# Mutating a helical minibinder against CheD

The target was a probable chemoreceptor glutamine deamidase, CheD, from Nitrososphaerota, and the starting design was a 68-residue minibinder.

Target sequence: MFANNLVETTKEISVPMAGLEIVSGDSILRTFVGSCVAVCIYDKEKKIGGMAHIMLPKNNTGNSTKGTKQEGKFADEAIDVIIEKLKNISPSLKLQAKIAGGAKIFAHESETGTLNIGNKNIIEVRLILQEKKIPLISQSVGAKNGRWVTFHCDTQKVIVKENNGEKII

Starting design: VDDFFDELLEIDNEELQEFYDEYSEELAEIEEEFERRVKEGGGDNFEEAFDEYMRRFFELYMRYRRSR

The binder met the target with three helices. Helix 1 lay against target P16, M17 and A18 and reached K69, Q70 and K73. Helix 2 ran from target R30, F32 and W148 to the loops bearing I105, F106 and N116. Helix 3 rested on target M55, L56 and I117.

Each trial mutated the parent sequence, meaning the best design so far, and was compared with it. All structures and binding outcomes here were computed, and none was measured.

## Trial 1: F5L and E35M

Binder F5, in helix 1, packed against target M55 and K73. Binder E35, in helix 2, touched target F106 and N116, near the like-charged E111. The double variant was predicted to be a worse binder than the parent sequence. It had no reliable bound structure, so the cost could not be assigned to the lost ring or the lost charge.

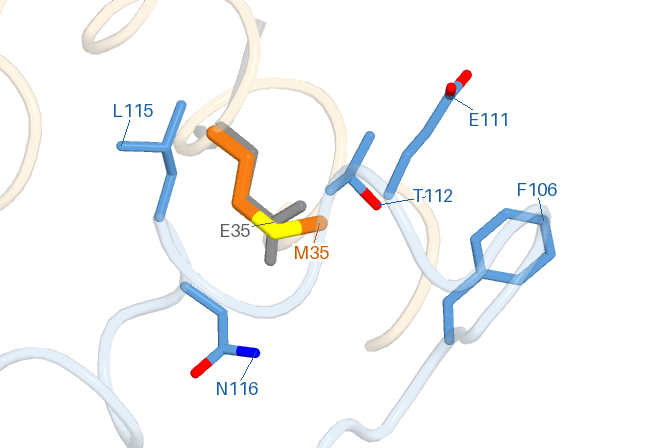
E35M beside target F106, E111 and N116, with the old side chain gray, the new one orange and target residues blue. The close-ups each come from a single predicted structure, whose polar contacts are dashed; the text counts only contacts that most of the models share.

## Trial 2: L16V and E31H

In helix 2, binder L16 lay against target M17 and F32, while E31 hydrogen-bonded to the backbone of target I105. Adding L16V and E31H was expected to weaken binding. The model could not place this variant with confidence. Valine is shorter than leucine and less suited to a helix, and histidine lacks glutamate's negative charge, so either may have contributed.

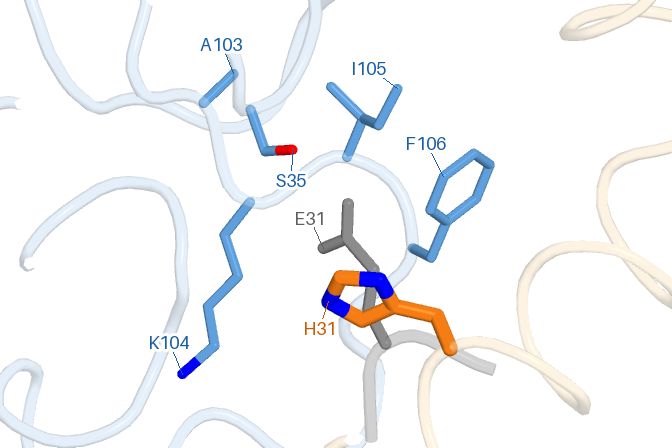
E31H near target K104, I105 and F106.

## Trial 3: Y20P

Binder Y20, in helix 2, rested on target F32 and G34. With proline introduced there, predicted binding weakened. No dependable pose emerged. Proline removes the aromatic surface and cannot donate a backbone hydrogen bond, so it probably disturbed both the contact and the helix.

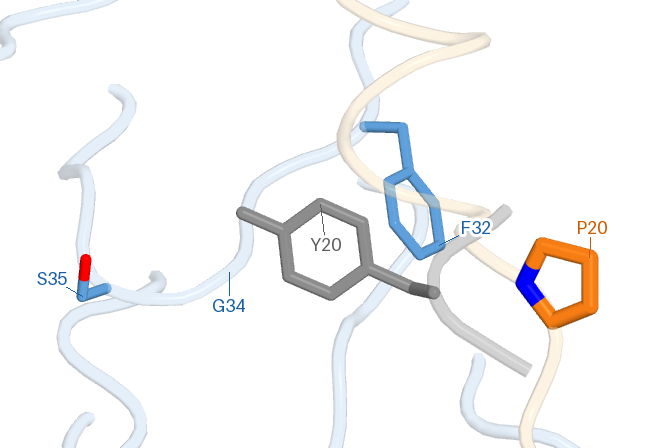
Y20P, laid onto the earlier design's pose, with target F32, G34 and S35.

## Trial 4: F34E and K39F

Late in helix 2, binder F34 touched target I117, and K39 touched target L115. This variant was computed to bind less well than the parent sequence. Its placement was uncertain. A charge beside a hydrophobic isoleucine was one plausible cause, but the two mutations were not separated.

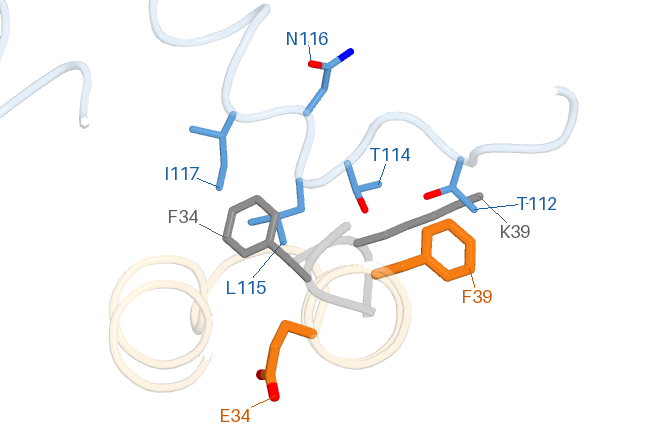
F34E and K39F near target L115, N116 and I117.

## Trial 5: Q17I and Y53W

Binder Q17, in helix 2, packed against target F32 and W148 and hydrogen-bonded to the latter. Y53, in helix 3, touched target I117. Adding Q17I and Y53W made modelled binding weaker. Without a trustworthy pose, crowding by the branched isoleucine or the larger tryptophan remained only a guess.

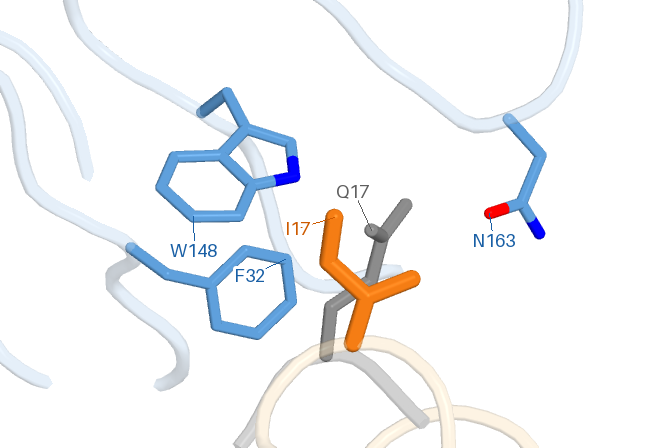
Q17I, laid onto the earlier design's pose, with target F32, W148 and N163.

## Trial 6: E14D

Binder E14, early in helix 2, formed a salt bridge with target R30 and touched W148. When it became aspartate, predicted binding stayed about the same. D14 kept both contacts, suggesting that either acid could reach the arginine, although binder L8 slipped off target M17. The starting design remained the parent sequence.

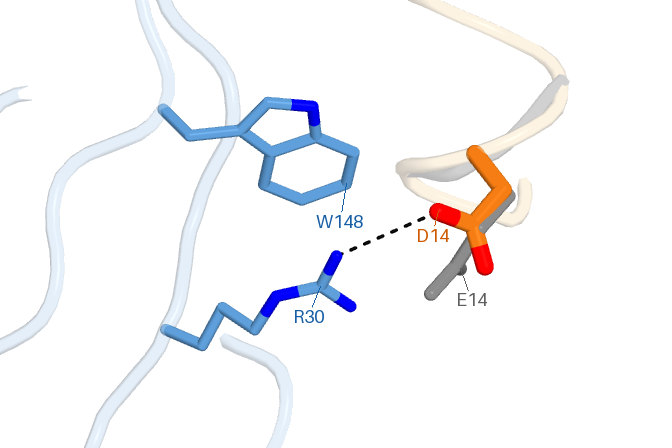
E14D with target R30 and W148.

## Trial 7: E35R and V38R

Binder E35 lay against target F106 and N116, close to E111, and V38, a turn further along, touched target L115. The double arginine variant was a worse predicted binder than the parent sequence. It found no convincing pose. Reversing the charge near target E111 might have seemed attractive, but this region also carries target K104 and K120, which could have repelled the arginines.

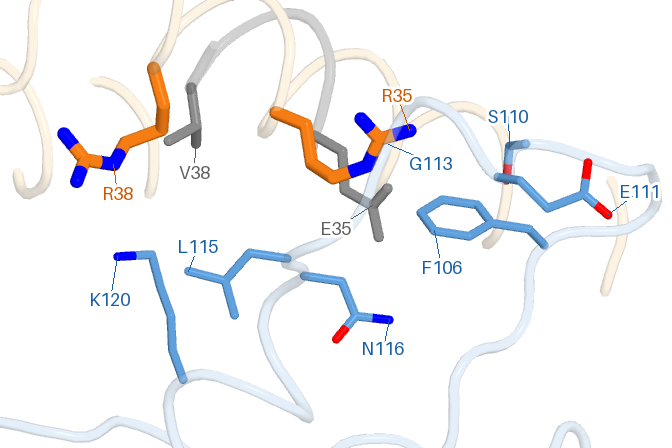
E35R and V38R near target F106, E111, L115, N116 and K120.

## Trial 8: N13I and Y53V

Binder N13, at the start of helix 2, hydrogen-bonded to target S14 and the backbone of V15 and F32. Y53 touched target I117. Adding N13I and Y53V was expected to make little difference to binding, and neither was kept. I13 packed against target S14, P16, T31 and W148, while V53 had no lasting contact. The nonpolar packing may have offset the lost hydrogen bonds.

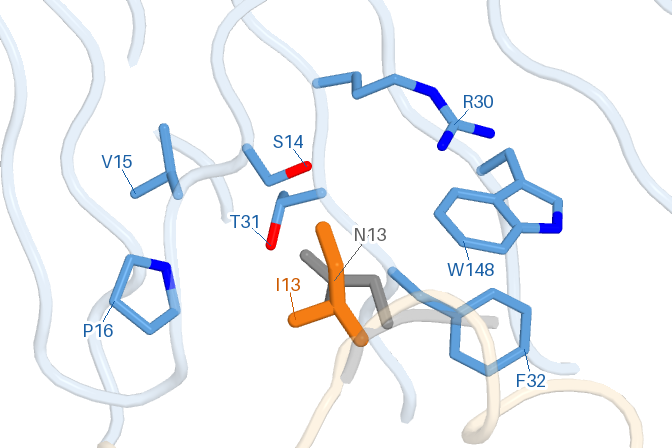
N13I among target S14, P16, T31 and W148.

## Trial 9: L9M

Binder L9, in helix 1, packed against target P16, A18 and K69. With methionine introduced, predicted binding improved. M9 kept those contacts and also reached target Q70, although binder E31 lost its hydrogen bond to target I105. The longer, flexible side chain probably fitted this patch more fully. L9M entered the parent sequence.

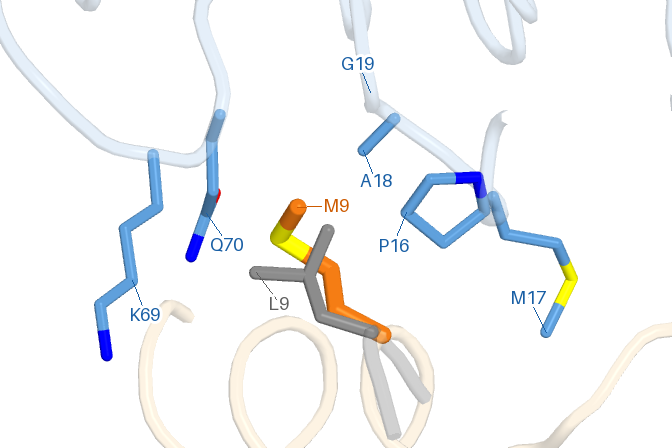
L9M with target P16, A18, K69 and Q70.

## Trial 10: L8A and F34M

Binder L8, in helix 1, touched target M17, and F34 touched target I117. The variant was modelled to be about as good a binder as the parent sequence, which stayed unchanged. A8 only grazed target M17, while M34 still packed against I117. Apparently neither the leucine nor the aromatic ring was essential.

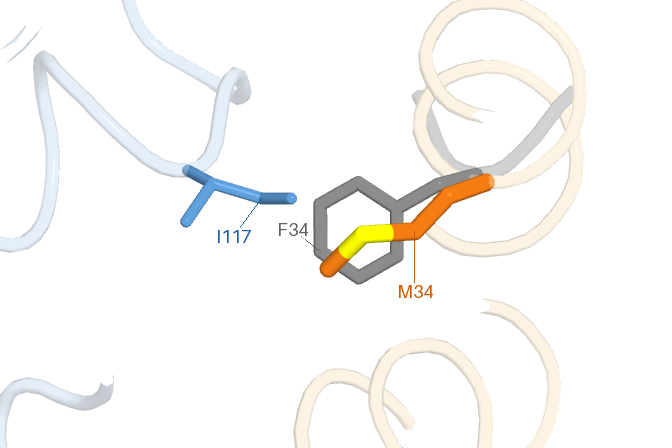
F34M beside target I117.

## Trial 11: Q17E and F46I

Binder Q17 lay on target F32 and W148, and F46, in helix 3, touched target L56, P57 and K120. Adding Q17E and F46I left expected binding much the same, and neither was retained. E17, similar in shape to glutamine, preserved the packing and the hydrogen bond to target W148. I46 kept only target L56, suggesting that the ring's wider reach mattered little.

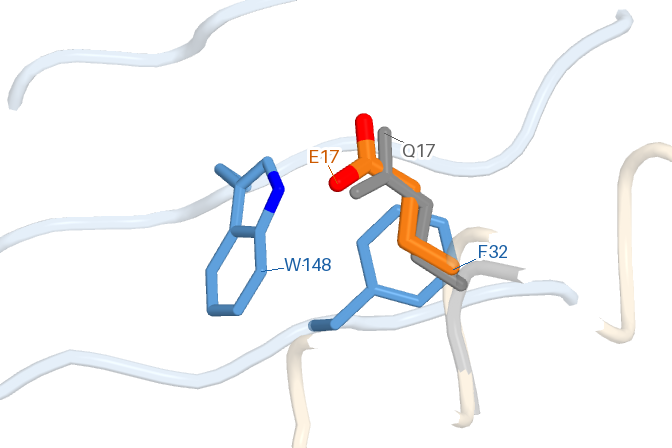
Q17E with target F32 and W148.

## Trial 12: E35L

In the current parent sequence, binder E35 formed a salt bridge with target K104 and touched N116. When leucine was introduced, computed binding weakened. The variant could not be placed reliably. This single mutation suggested that the position needed its acid, consistent with the earlier pairs containing methionine or arginine there.

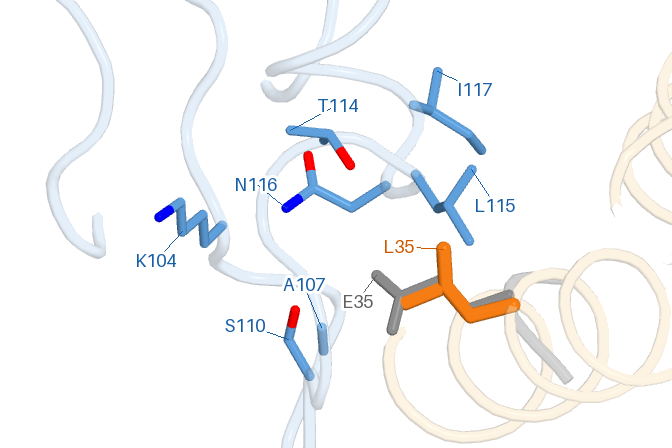
E35L near target K104, N116 and I117.

## Trial 13: R56D

Binder R56, in helix 3, made no persistent contact with the target. The R56D variant was predicted to bind about as well as the parent sequence and was not kept. D56 also stayed clear of the target, which probably explained why the charge reversal mattered so little.

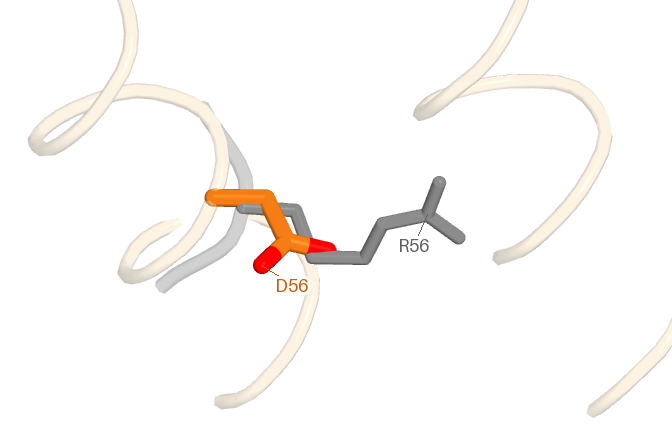
R56D, with no target residue close enough to be drawn.

## Trial 14: M9V and F34L

Binder M9 spanned target P16, A18, K69 and Q70, while F34 touched target I117. Adding M9V and F34L was expected to make binding weaker. V9 reached only target K69, and L34 lost steady contact with the target. Both side chains seemed too short for their sites, though their effects were not separated.

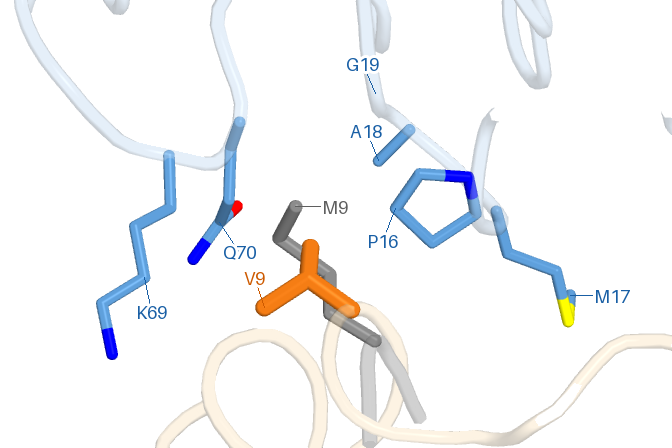
M9V near target P16, A18, K69 and Q70.

## Trial 15: E14D and Q17A

Binder E14 paired with target R30, and Q17 packed against target F32 and W148, hydrogen-bonding to the tryptophan. With both mutations introduced, predicted binding improved. D14 kept the salt bridge, and A17 touched both rings without the hydrogen bond. Since E14D alone had been neutral in an earlier parent, alanine was the likelier contributor, perhaps because it fitted the rings easily and favors helices. Both were carried forward.

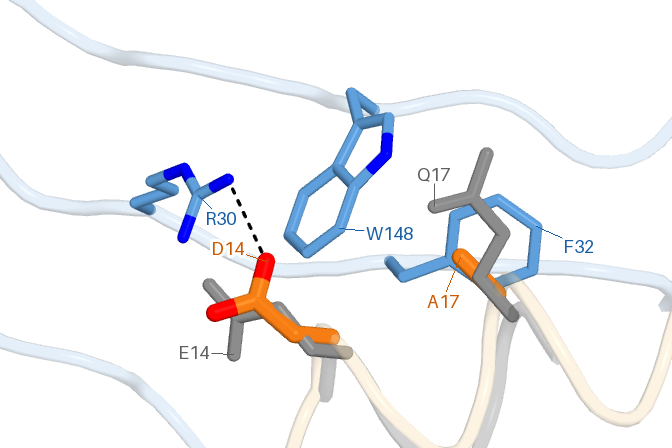
E14D and Q17A with target R30, F32 and W148.

## Trial 16: N13Q and I30L

Binder N13 hydrogen-bonded to target S14 and the backbone of V15 and F32. I30, also in helix 2, had no steady target contact. This variant was a better predicted binder and became the parent sequence. Q13 kept the bond to the target F32 backbone, gave up the others, bonded to T31 and packed against V15, P16 and W148. L30 stayed off the interface. Glutamine's reach or leucine's helix preference could have helped.

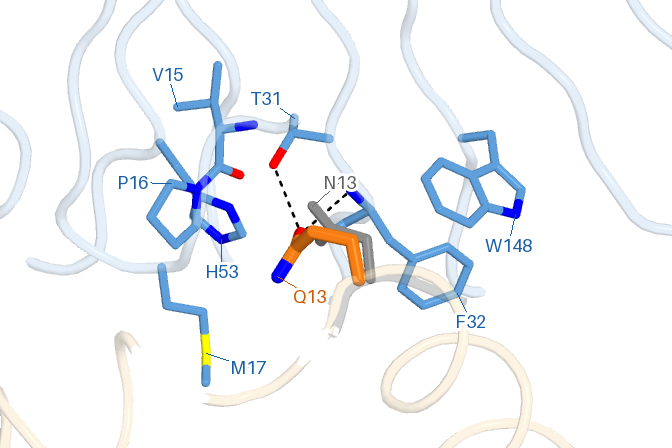
N13Q among target V15, P16, T31, F32 and W148.

## Trial 17: D14E and E31A

Binder D14 paired with target R30, while E31 only brushed target S35 and A103 to I105. Adding D14E and E31A made computed binding weaker. E14 kept the salt bridge, but A31 lost touch with the target, and binder E35 lost its bridge to target K104. Because the acids at position 14 had earlier seemed interchangeable, removing the charge near that lysine was the likelier cause.

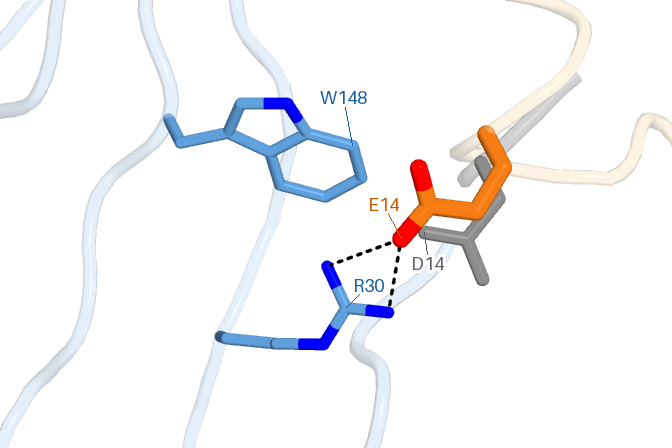
D14E with target R30 and W148.

## Trial 18: A17F

Binder A17 sat against target F32 and W148. When phenylalanine was introduced, predicted binding weakened greatly. F17 still touched both rings, but binder Q13 came away from target V15, and A28 from target I105. The bulky ring probably displaced helix 2, at a site that had accepted flexible glutamine and glutamate and done best with alanine.

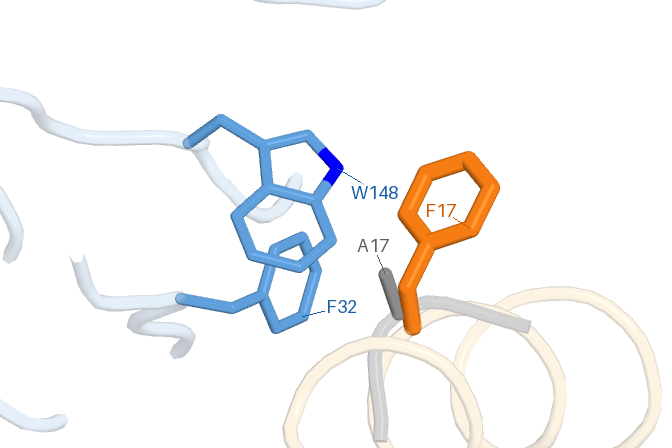
A17F against target F32 and W148.

## Trial 19: E32D and Y64W

Binder E32, in helix 2, just grazed target H108, and Y64, in helix 3, had no lasting target contact. The variant was predicted to be a better binder than the parent sequence, and both mutations were kept. D32 formed a salt bridge with target K104, as did binder E31, while W64 stayed off the interface. The acids gathered around the lysine offered a plausible explanation, although E32D was not tested alone.

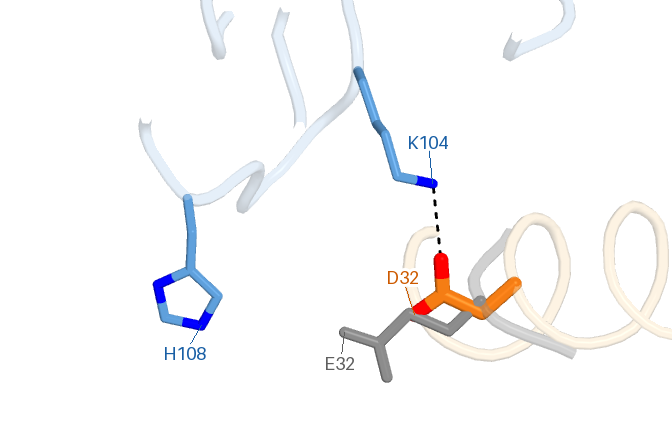
E32D with target K104 and H108.

## The final design

The best design carried L9M, N13Q, E14D, Q17A, I30L, E32D and Y64W. It had a confidently modelled interface and was predicted to bind far better than the starting design.

Final sequence: VDDFFDELMEIDQDELAEFYDEYSEELAELEDEFERRVKEGGGDNFEEAFDEYMRRFFELYMRWRRSR

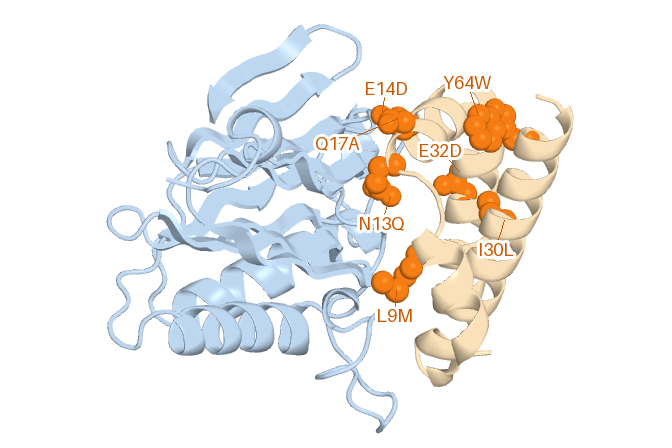
The final complex, with the target pale blue, the binder pale orange and side chains that differ from the start as orange spheres.

## What this target wants from a binder

The predictions favored a long, flexible hydrophobic side chain at binder position 9, with methionine spanning target P16, A18, K69 and Q70. Around target F32 and W148, they favored alanine at binder position 17, flanked by glutamine at 13 and the retained L16 and Y20. Either acid at binder position 14 could pair with target R30.

Further along helix 2, they favored acids at binder positions 31, 32 and 35 around target K104, with the clearest evidence at 35. Phenylalanine or methionine at binder position 34 reached target I117. Binder F5, F46, F50 and M54 covered target M55 and L56, though none was tested alone.

The predictions argued against an aromatic ring at binder position 17, proline at 20 and loss of the acid at 35. On the weaker evidence of paired mutations, they also discouraged shortening position 9 or removing the acid at 31.